The target is ribonuclease VapC from a Flavobacteriales bacterium.

Target sequence: MSGESLVLDTNVALFLLRGDRSAADAIAGQRVVISFITYMELLSKPGMSRAETKAVTAFVNEWPMIELDARIMEEAIRLRKTYRLKIPDAIVAATALTQQIPLLTADGDFERIKDEVAVLMYEV

Starting nanobody, numbered sequentially rather than by an antibody scheme: QVQLVETGGGLVQPGGSLRLSCTASGFEFSKRMMTWYRQAPGKQRELVAVINADGTSTNYTDSVRGRFTISRDNTKNMVYLQMNSLKPEDTAVYYCNVQGYRSWGQGTQVTVSS

The predicted pose of the binder on its target:
Amino acid sequence: MSGESLVLDTNVALFLLRGDRSAADAIAGQRVVISFITYMELLSKPGMSRAETKAVTAFVNEWPMIELDARIMEEAIRLRKTYRLKIPDAIVAATALTQQIPLLTADGDFERIKDEVAVLMYEV
Amino acid sequence: QVQLVETGGGLVQPGGSLRLSCTASGFEFSKRMMTWYRQAPGKQRELVAVINADGTSTNYTDSVRGRFTISRDNTKNMVYLQMNSLKPEDTAVYYCNVQGYRSWGQGTQVTVSS
């Protein structure tokens, strides 16, 4: 639990699953975690074959997952109301906030929360 | 009450160096991630660097990577930003911040001009 360096959003996690070198470089030498909502999004993609599901499951299980608890839920509600975030984004942001680590994302919607949550933008 | 006081700004020539300091109080400093932001005239405040609670992990926005170094001293409740190879584009008011609080100090002005 201690020493976690970055929360990933779903898009960055997908780039890593596809072997994207830029994404691998962005997390090099750091510990990464995902929220439970990112876990759900990665494993619930419609149209995944049985083989794809097995591969994604194995890969994602190598990352620590931060489950929803009362503290994350309370912060997600507040962040959604304050910044008008979609619920999945609010949960990801609340996870980064409560864990006291930055969020690595490709989603520009997280620019809204930069005064409160440290957001590192992944591009390319 | 959270207080953040930035010092160390000034006027410097391109290629020069400055070291910014931030004194923090009113929260458990050693348990919180600390961040430097900057705001140039007419622009939104942008993230510059982050450092985790025990100082073992850092990250930077791309425009400063390799030139700026964030560090902290948990015995003094201080965060630092060593800025090297300064460029005119680095001209801004610099602010430190603690994640989860919407309070800001006065900041410290950095001006890079020939």

All structures and effects of sequence changes here are computed predictions, not measurements.

## Step 1: G100H

With G100H in the binder's CDR3, predicted binding weakens sharply. G100 makes a backbone-to-backbone hydrogen bond with target E116, whereas the histidine variant cannot be placed reliably. That close approach may leave little room for a side chain.

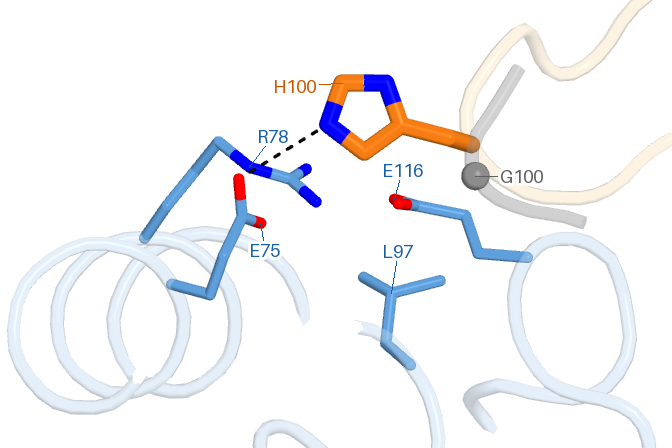
G100H, with the old residue gray, the new one orange, and target E75, R78, L97 and E116 blue. Here and below, any dashes link polar atoms that lie close in one sampled model; only those that persist from model to model count as bonds in the text.

## Step 2: T35F and G100I

Were the binder to take on T35F and G100I, the result would be a large predicted loss of binding. T35 in CDR1 only grazes target A118, and the variant has no dependable pose. Losing G100 is a plausible cause, but the two effects cannot be separated.

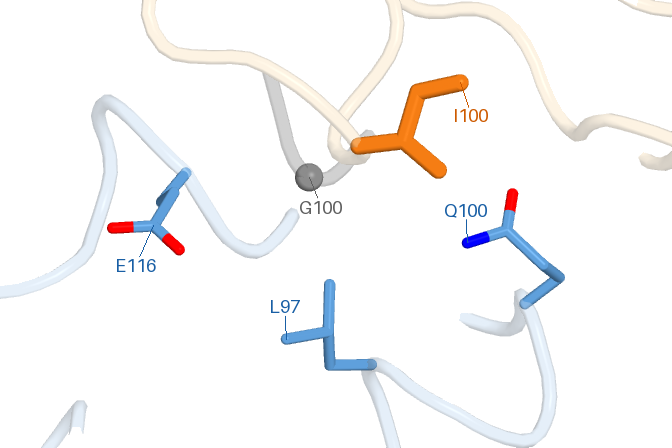
G100I laid onto the earlier pose, near target L97, Q100 and E116.

## Step 3: T56D

T56D, when placed in the starting design, favorably shifts predicted binding, and this variant becomes the incumbent. In CDR2, T56 has no stable contact, and D56 just brushes target G3. The benefit may be indirect: binder R45 gains a salt bridge with target D115, while binder L47 and Q99 settle against target L120 and Q100, respectively.

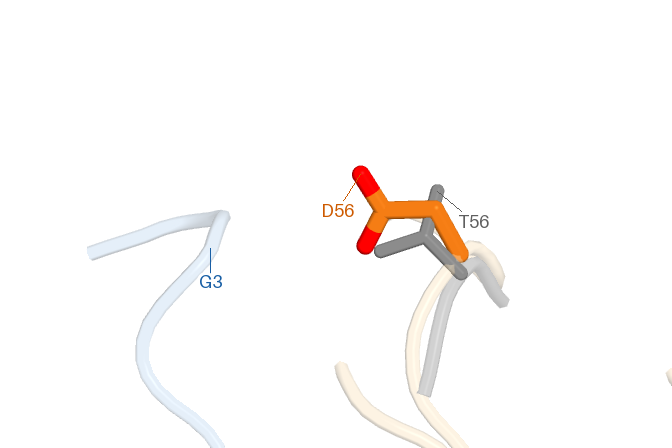
T56D beside target G3.

## Step 4: M33W

Benchmarked against the incumbent, the M33W variant ranks far lower for predicted binding. M33 in CDR1 lies against target Q100, I101 and P102, and its backbone hydrogen-bonds to that glutamine. With tryptophan no credible pose emerges, suggesting that the rigid indole is too large here.

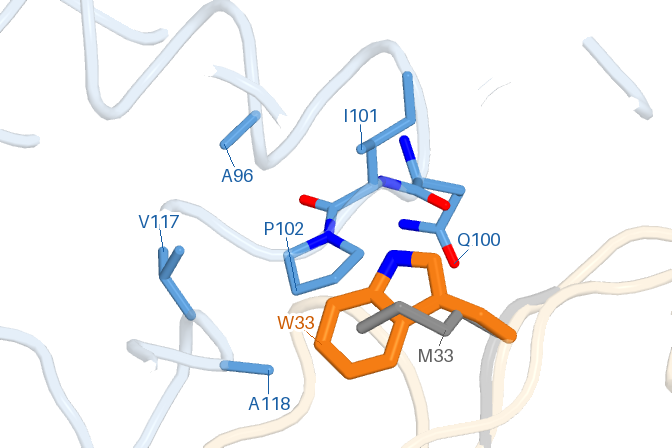
M33W laid onto the earlier pose, among target residues including Q100, I101 and P102.

## Step 5: R32K

Here is what R32K does to this binder: it greatly lowers predicted affinity. R32 in CDR1 rests against target Q100 and hydrogen-bonds to it; with lysine, the binder's placement becomes uncertain. Positive charge alone seems insufficient.

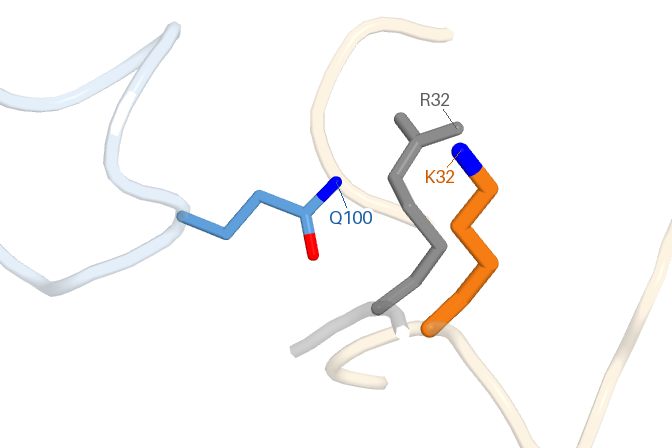
R32K beside target Q100.

## Step 6: R32Y

With R32Y, modelled binding falls steeply. Tyrosine offers a flat surface and a hydroxyl, yet no reliable complex results. Both replacements suggest that this pose depends on how arginine's long side chain and guanidinium group meet target Q100.

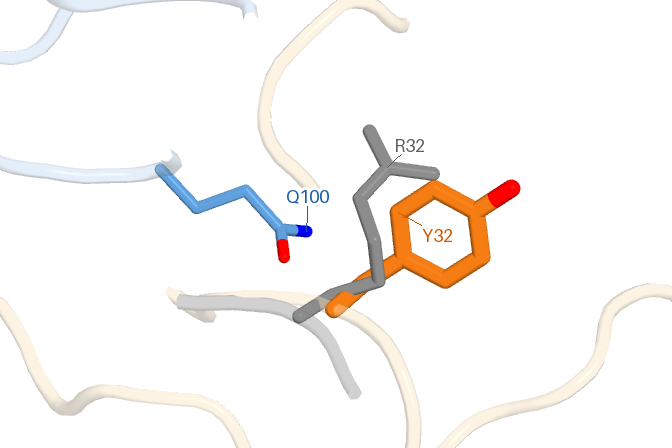
R32Y beside target Q100.

## Step 7: Y101N

Were the binder to take on Y101N, the expected result would be better binding, so the substitution is carried forward. Both residues at this CDR3 position only skim target D115 and E116, and binder R45 loses a backbone hydrogen bond to target K114. These contacts do not explain the gain.

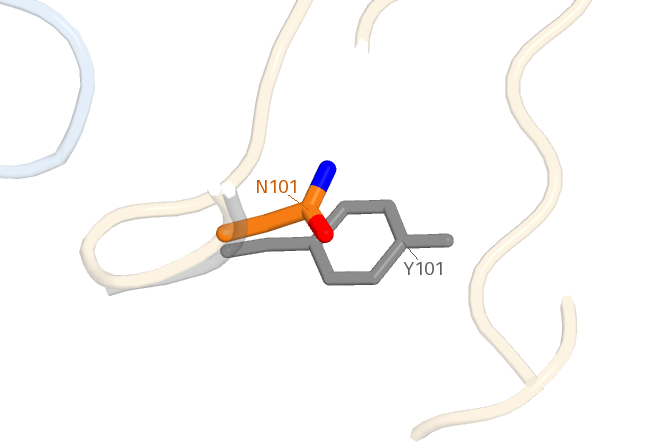
Y101N, with no target residue close enough to draw.

## Step 8: S57Q and T58Y

S57Q and T58Y, when placed in the incumbent, shift predicted binding favorably, and both are kept. The old CDR2 residues contact only target E4. Q57 now hydrogen-bonds to target S5 and the M1 backbone, and lies against S5 and I101. Binder Y58 pairs its backbone with target G3 and S5, much as a β-strand would, and rests on G3 and E4.

The pose shifts: binder R32 and M33 lose their hydrogen bonds to target Q100, while the binder's K31 backbone gains one. The new hold on the target's N-terminus probably supplies the benefit, though this step isolates neither substitution.

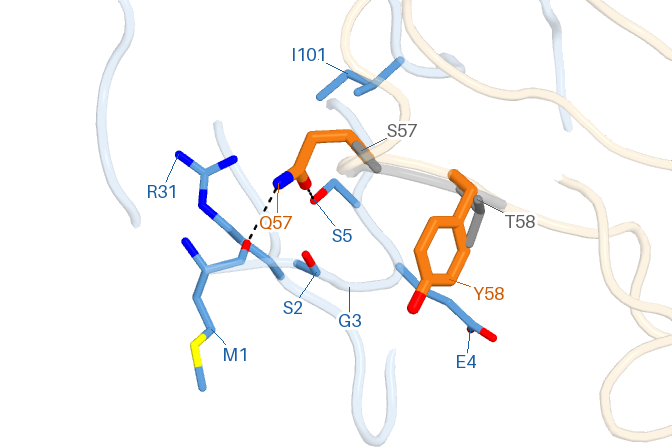
S57Q and T58Y, with the old binder laid onto the new pose, near target M1 through S5, R31 and I101.

## Step 9: Y58A

Benchmarked against the incumbent, the Y58A variant ranks lower for predicted binding. Alanine loses the backbone pairing with target G3 and S5 and only grazes E4 and Q30, while binder R32 and M33 recover their earlier bonds to target Q100. Tyrosine's packing may be what holds the backbone in position to pair.

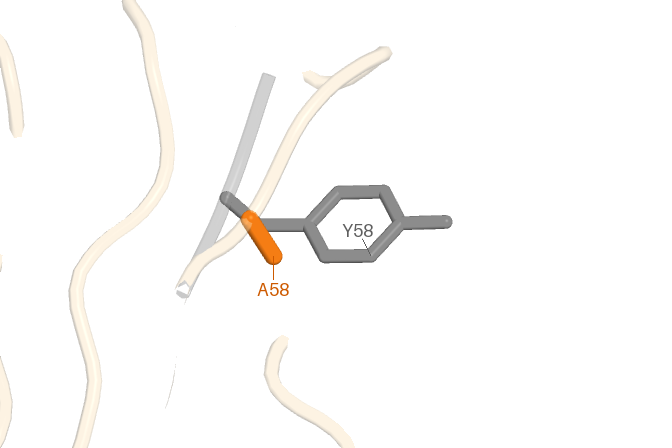
Y58A, with the old binder laid onto the new pose and no target residue close enough to draw.

## Step 10: N59R

Here is what N59R does: it lowers predicted affinity substantially. N59 in CDR2 hydrogen-bonds to target Q30 and the S5 backbone while touching P102 and L120. Arginine gives up both bonds, reaching the target's A26 backbone and lying against L6 and L120 as the pose shifts. A compact amide seems better matched to this site.

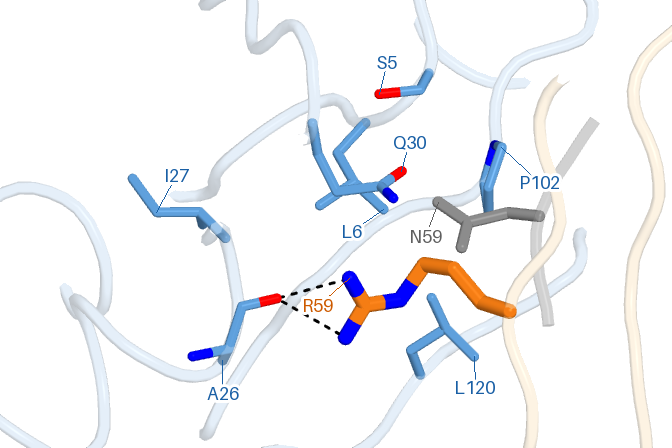
N59R among target residues including S5, L6, A26, Q30 and L120.

## Step 11: Q57N

With Q57N, predicted binding weakens greatly. Asparagine still hydrogen-bonds to target S5, but loses the bond to M1 and the packing against S5 and I101. Binder Y58 also loses its backbone bond with target S5. The amide is unchanged, so the reach of glutamine's extra methylene probably matters.

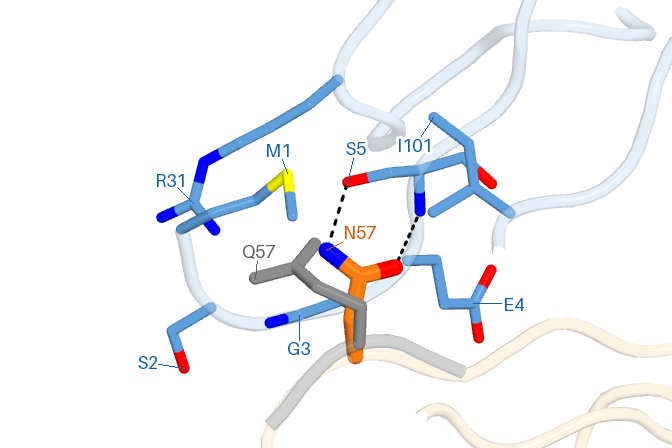
Q57N near target M1 through S5, R31 and I101.

## Step 12: M33L and N59Y

Were the binder to take on M33L and N59Y, the result would be a loss of predicted binding. L33 adds a backbone bond to target Q100 and contact with I101 and P102. Binder Y59 keeps asparagine's hydrogen-bond partners and covers more surface.

However, the pose shifts, and binder L47 leaves target A118 and L120. Local gains may thus carry costs elsewhere, although neither substitution can be blamed alone.

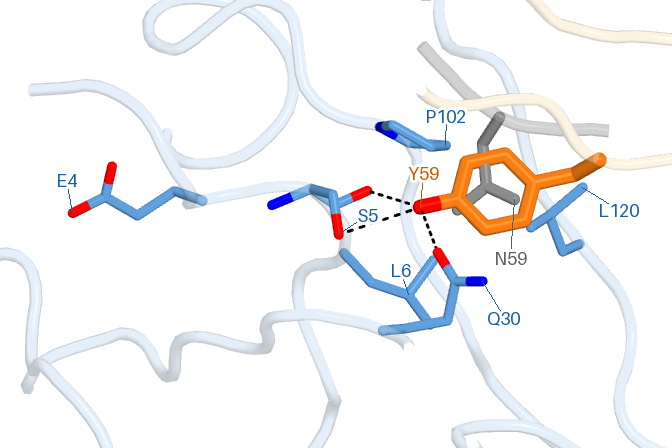
N59Y among target E4, S5, L6, Q30, P102 and L120.

## Step 13: N59H and R102K

N59H and R102K, when placed in the incumbent, shift modelled binding very unfavorably. Histidine keeps the hydrogen bond to target Q30 but loses the one to the S5 backbone. In CDR3, R102 hydrogen-bonds to target Y83 and forms a salt bridge with D115, whereas lysine scarcely reaches D115. Either loss could matter.

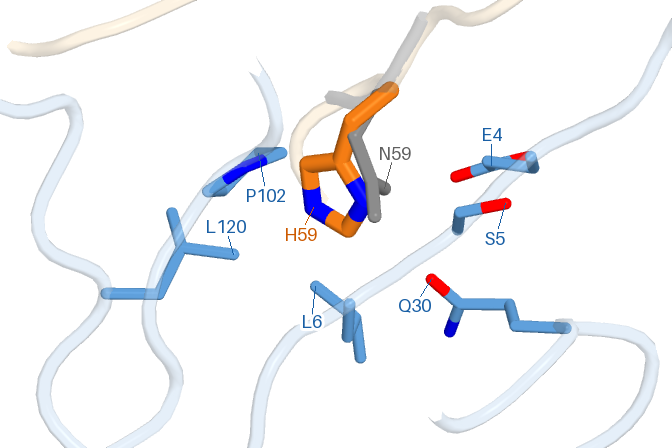
N59H among target E4, S5, L6, Q30, P102 and L120.

## Step 14: M33G

Benchmarked against the incumbent, the M33G variant ranks far higher for predicted binding and replaces it. Methionine by now rests only on target Q100, which glycine hardly contacts. Binder Q99 gains packing against that glutamine and a hydrogen bond to its backbone, and binder Y37 packs against target K114, though some contacts around CDR2 disappear.

Removing bulk may let the binder seat better, a reading consistent with the result for tryptophan.

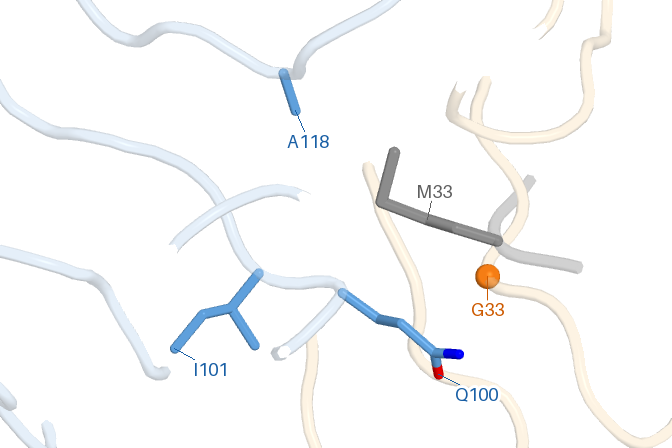
M33G near target Q100, I101 and A118.

## Step 15: A53E

Here is what A53E does: it leaves predicted affinity about the same, and the incumbent stays. This CDR2 position already bonds to target Q100 through its backbone. Glutamate adds packing and a side-chain hydrogen bond, perhaps offset by the cost of stripping water from a carboxylate.

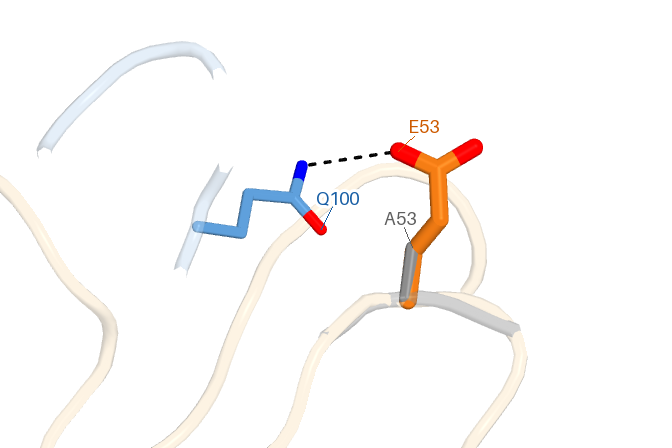
A53E beside target Q100.

## Step 16: D56L and N97H

With D56L and N97H, predicted binding holds roughly steady, and neither is kept. Like aspartate, L56 lies against target S2 and pairs its backbone with G3, so these contacts appear not to need a charge. In CDR3, H97 turns a glancing contact with target D115 into a hydrogen bond to its backbone, while binder Y37 loses its packing against target K114.

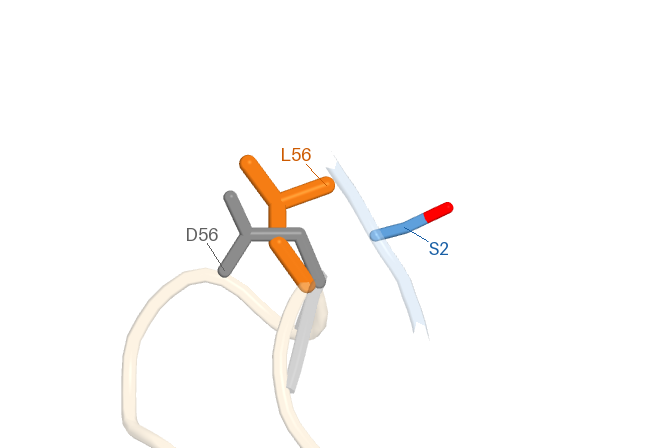
D56L beside target S2.

## Step 17: Y58T

Were the binder to take on Y58T, the result would be a severe predicted loss of binding. Y58 lies along target G3 to S5, and restoring the original threonine leaves no trustworthy pose. A residue tolerated at the start can evidently become unsuitable once its surroundings change.

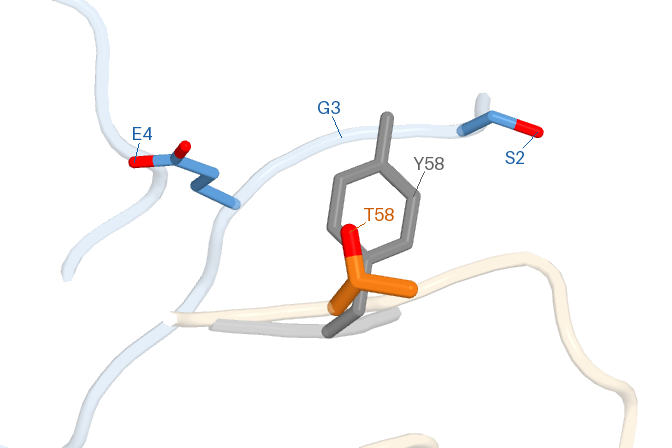
Y58T laid onto the earlier pose, near target S2, G3 and E4.

## What the target wants

The best design carries M33G, T56D, S57Q, T58Y and Y101N. It ranks far above the start for predicted binding, and its interface is modelled with confidence.

Final sequence: QVQLVETGGGLVQPGGSLRLSCTASGFEFSKRGMTWYRQAPGKQRELVAVINADGDQYNYTDSVRGRFTISRDNTKNMVYLQMNSLKPEDTAVYYCNVQGNRSWGQGTQVTVSS

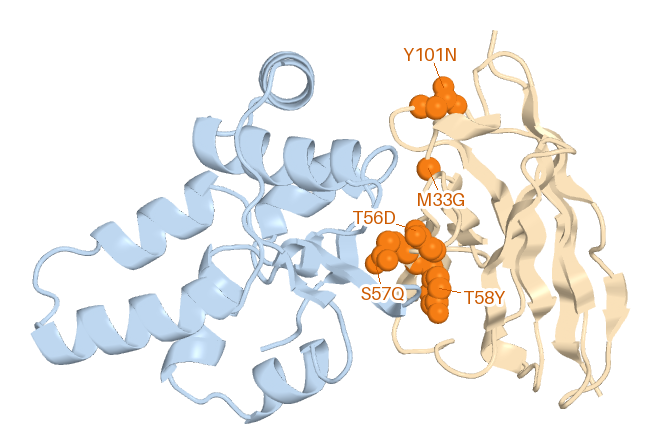
The final complex, with the target pale blue, the binder pale orange and the substituted side chains as orange spheres.

The predictions favor a CDR2 that runs along the target's N-terminus, with positions 56 and 58 pairing backbone to backbone. They prefer glutamine's long amide at 57, tyrosine's ring at 58 and asparagine's compact amide at 59, while 56 appears more tolerant. Binder R65 adds a salt bridge with target E4.

Around target Q100, they favor glycine at binder position 33, with hydrogen bonds from binder K31, A53 and Q99. Along target K114 to E116, they support keeping binder G100 and probably R102, alongside the untested Y37 and W104. Binder L47 and V50, also untested, supply nonpolar contact with target P102, A118 and L120.

The predictions argue against bulk at binder positions 33 and 100, shorter side chains at 57 and 58, and arginine at 59. R32 is best retained, although it is tested only in the earlier pose. Added contacts are no guarantee of better predicted binding, especially when they displace existing ones.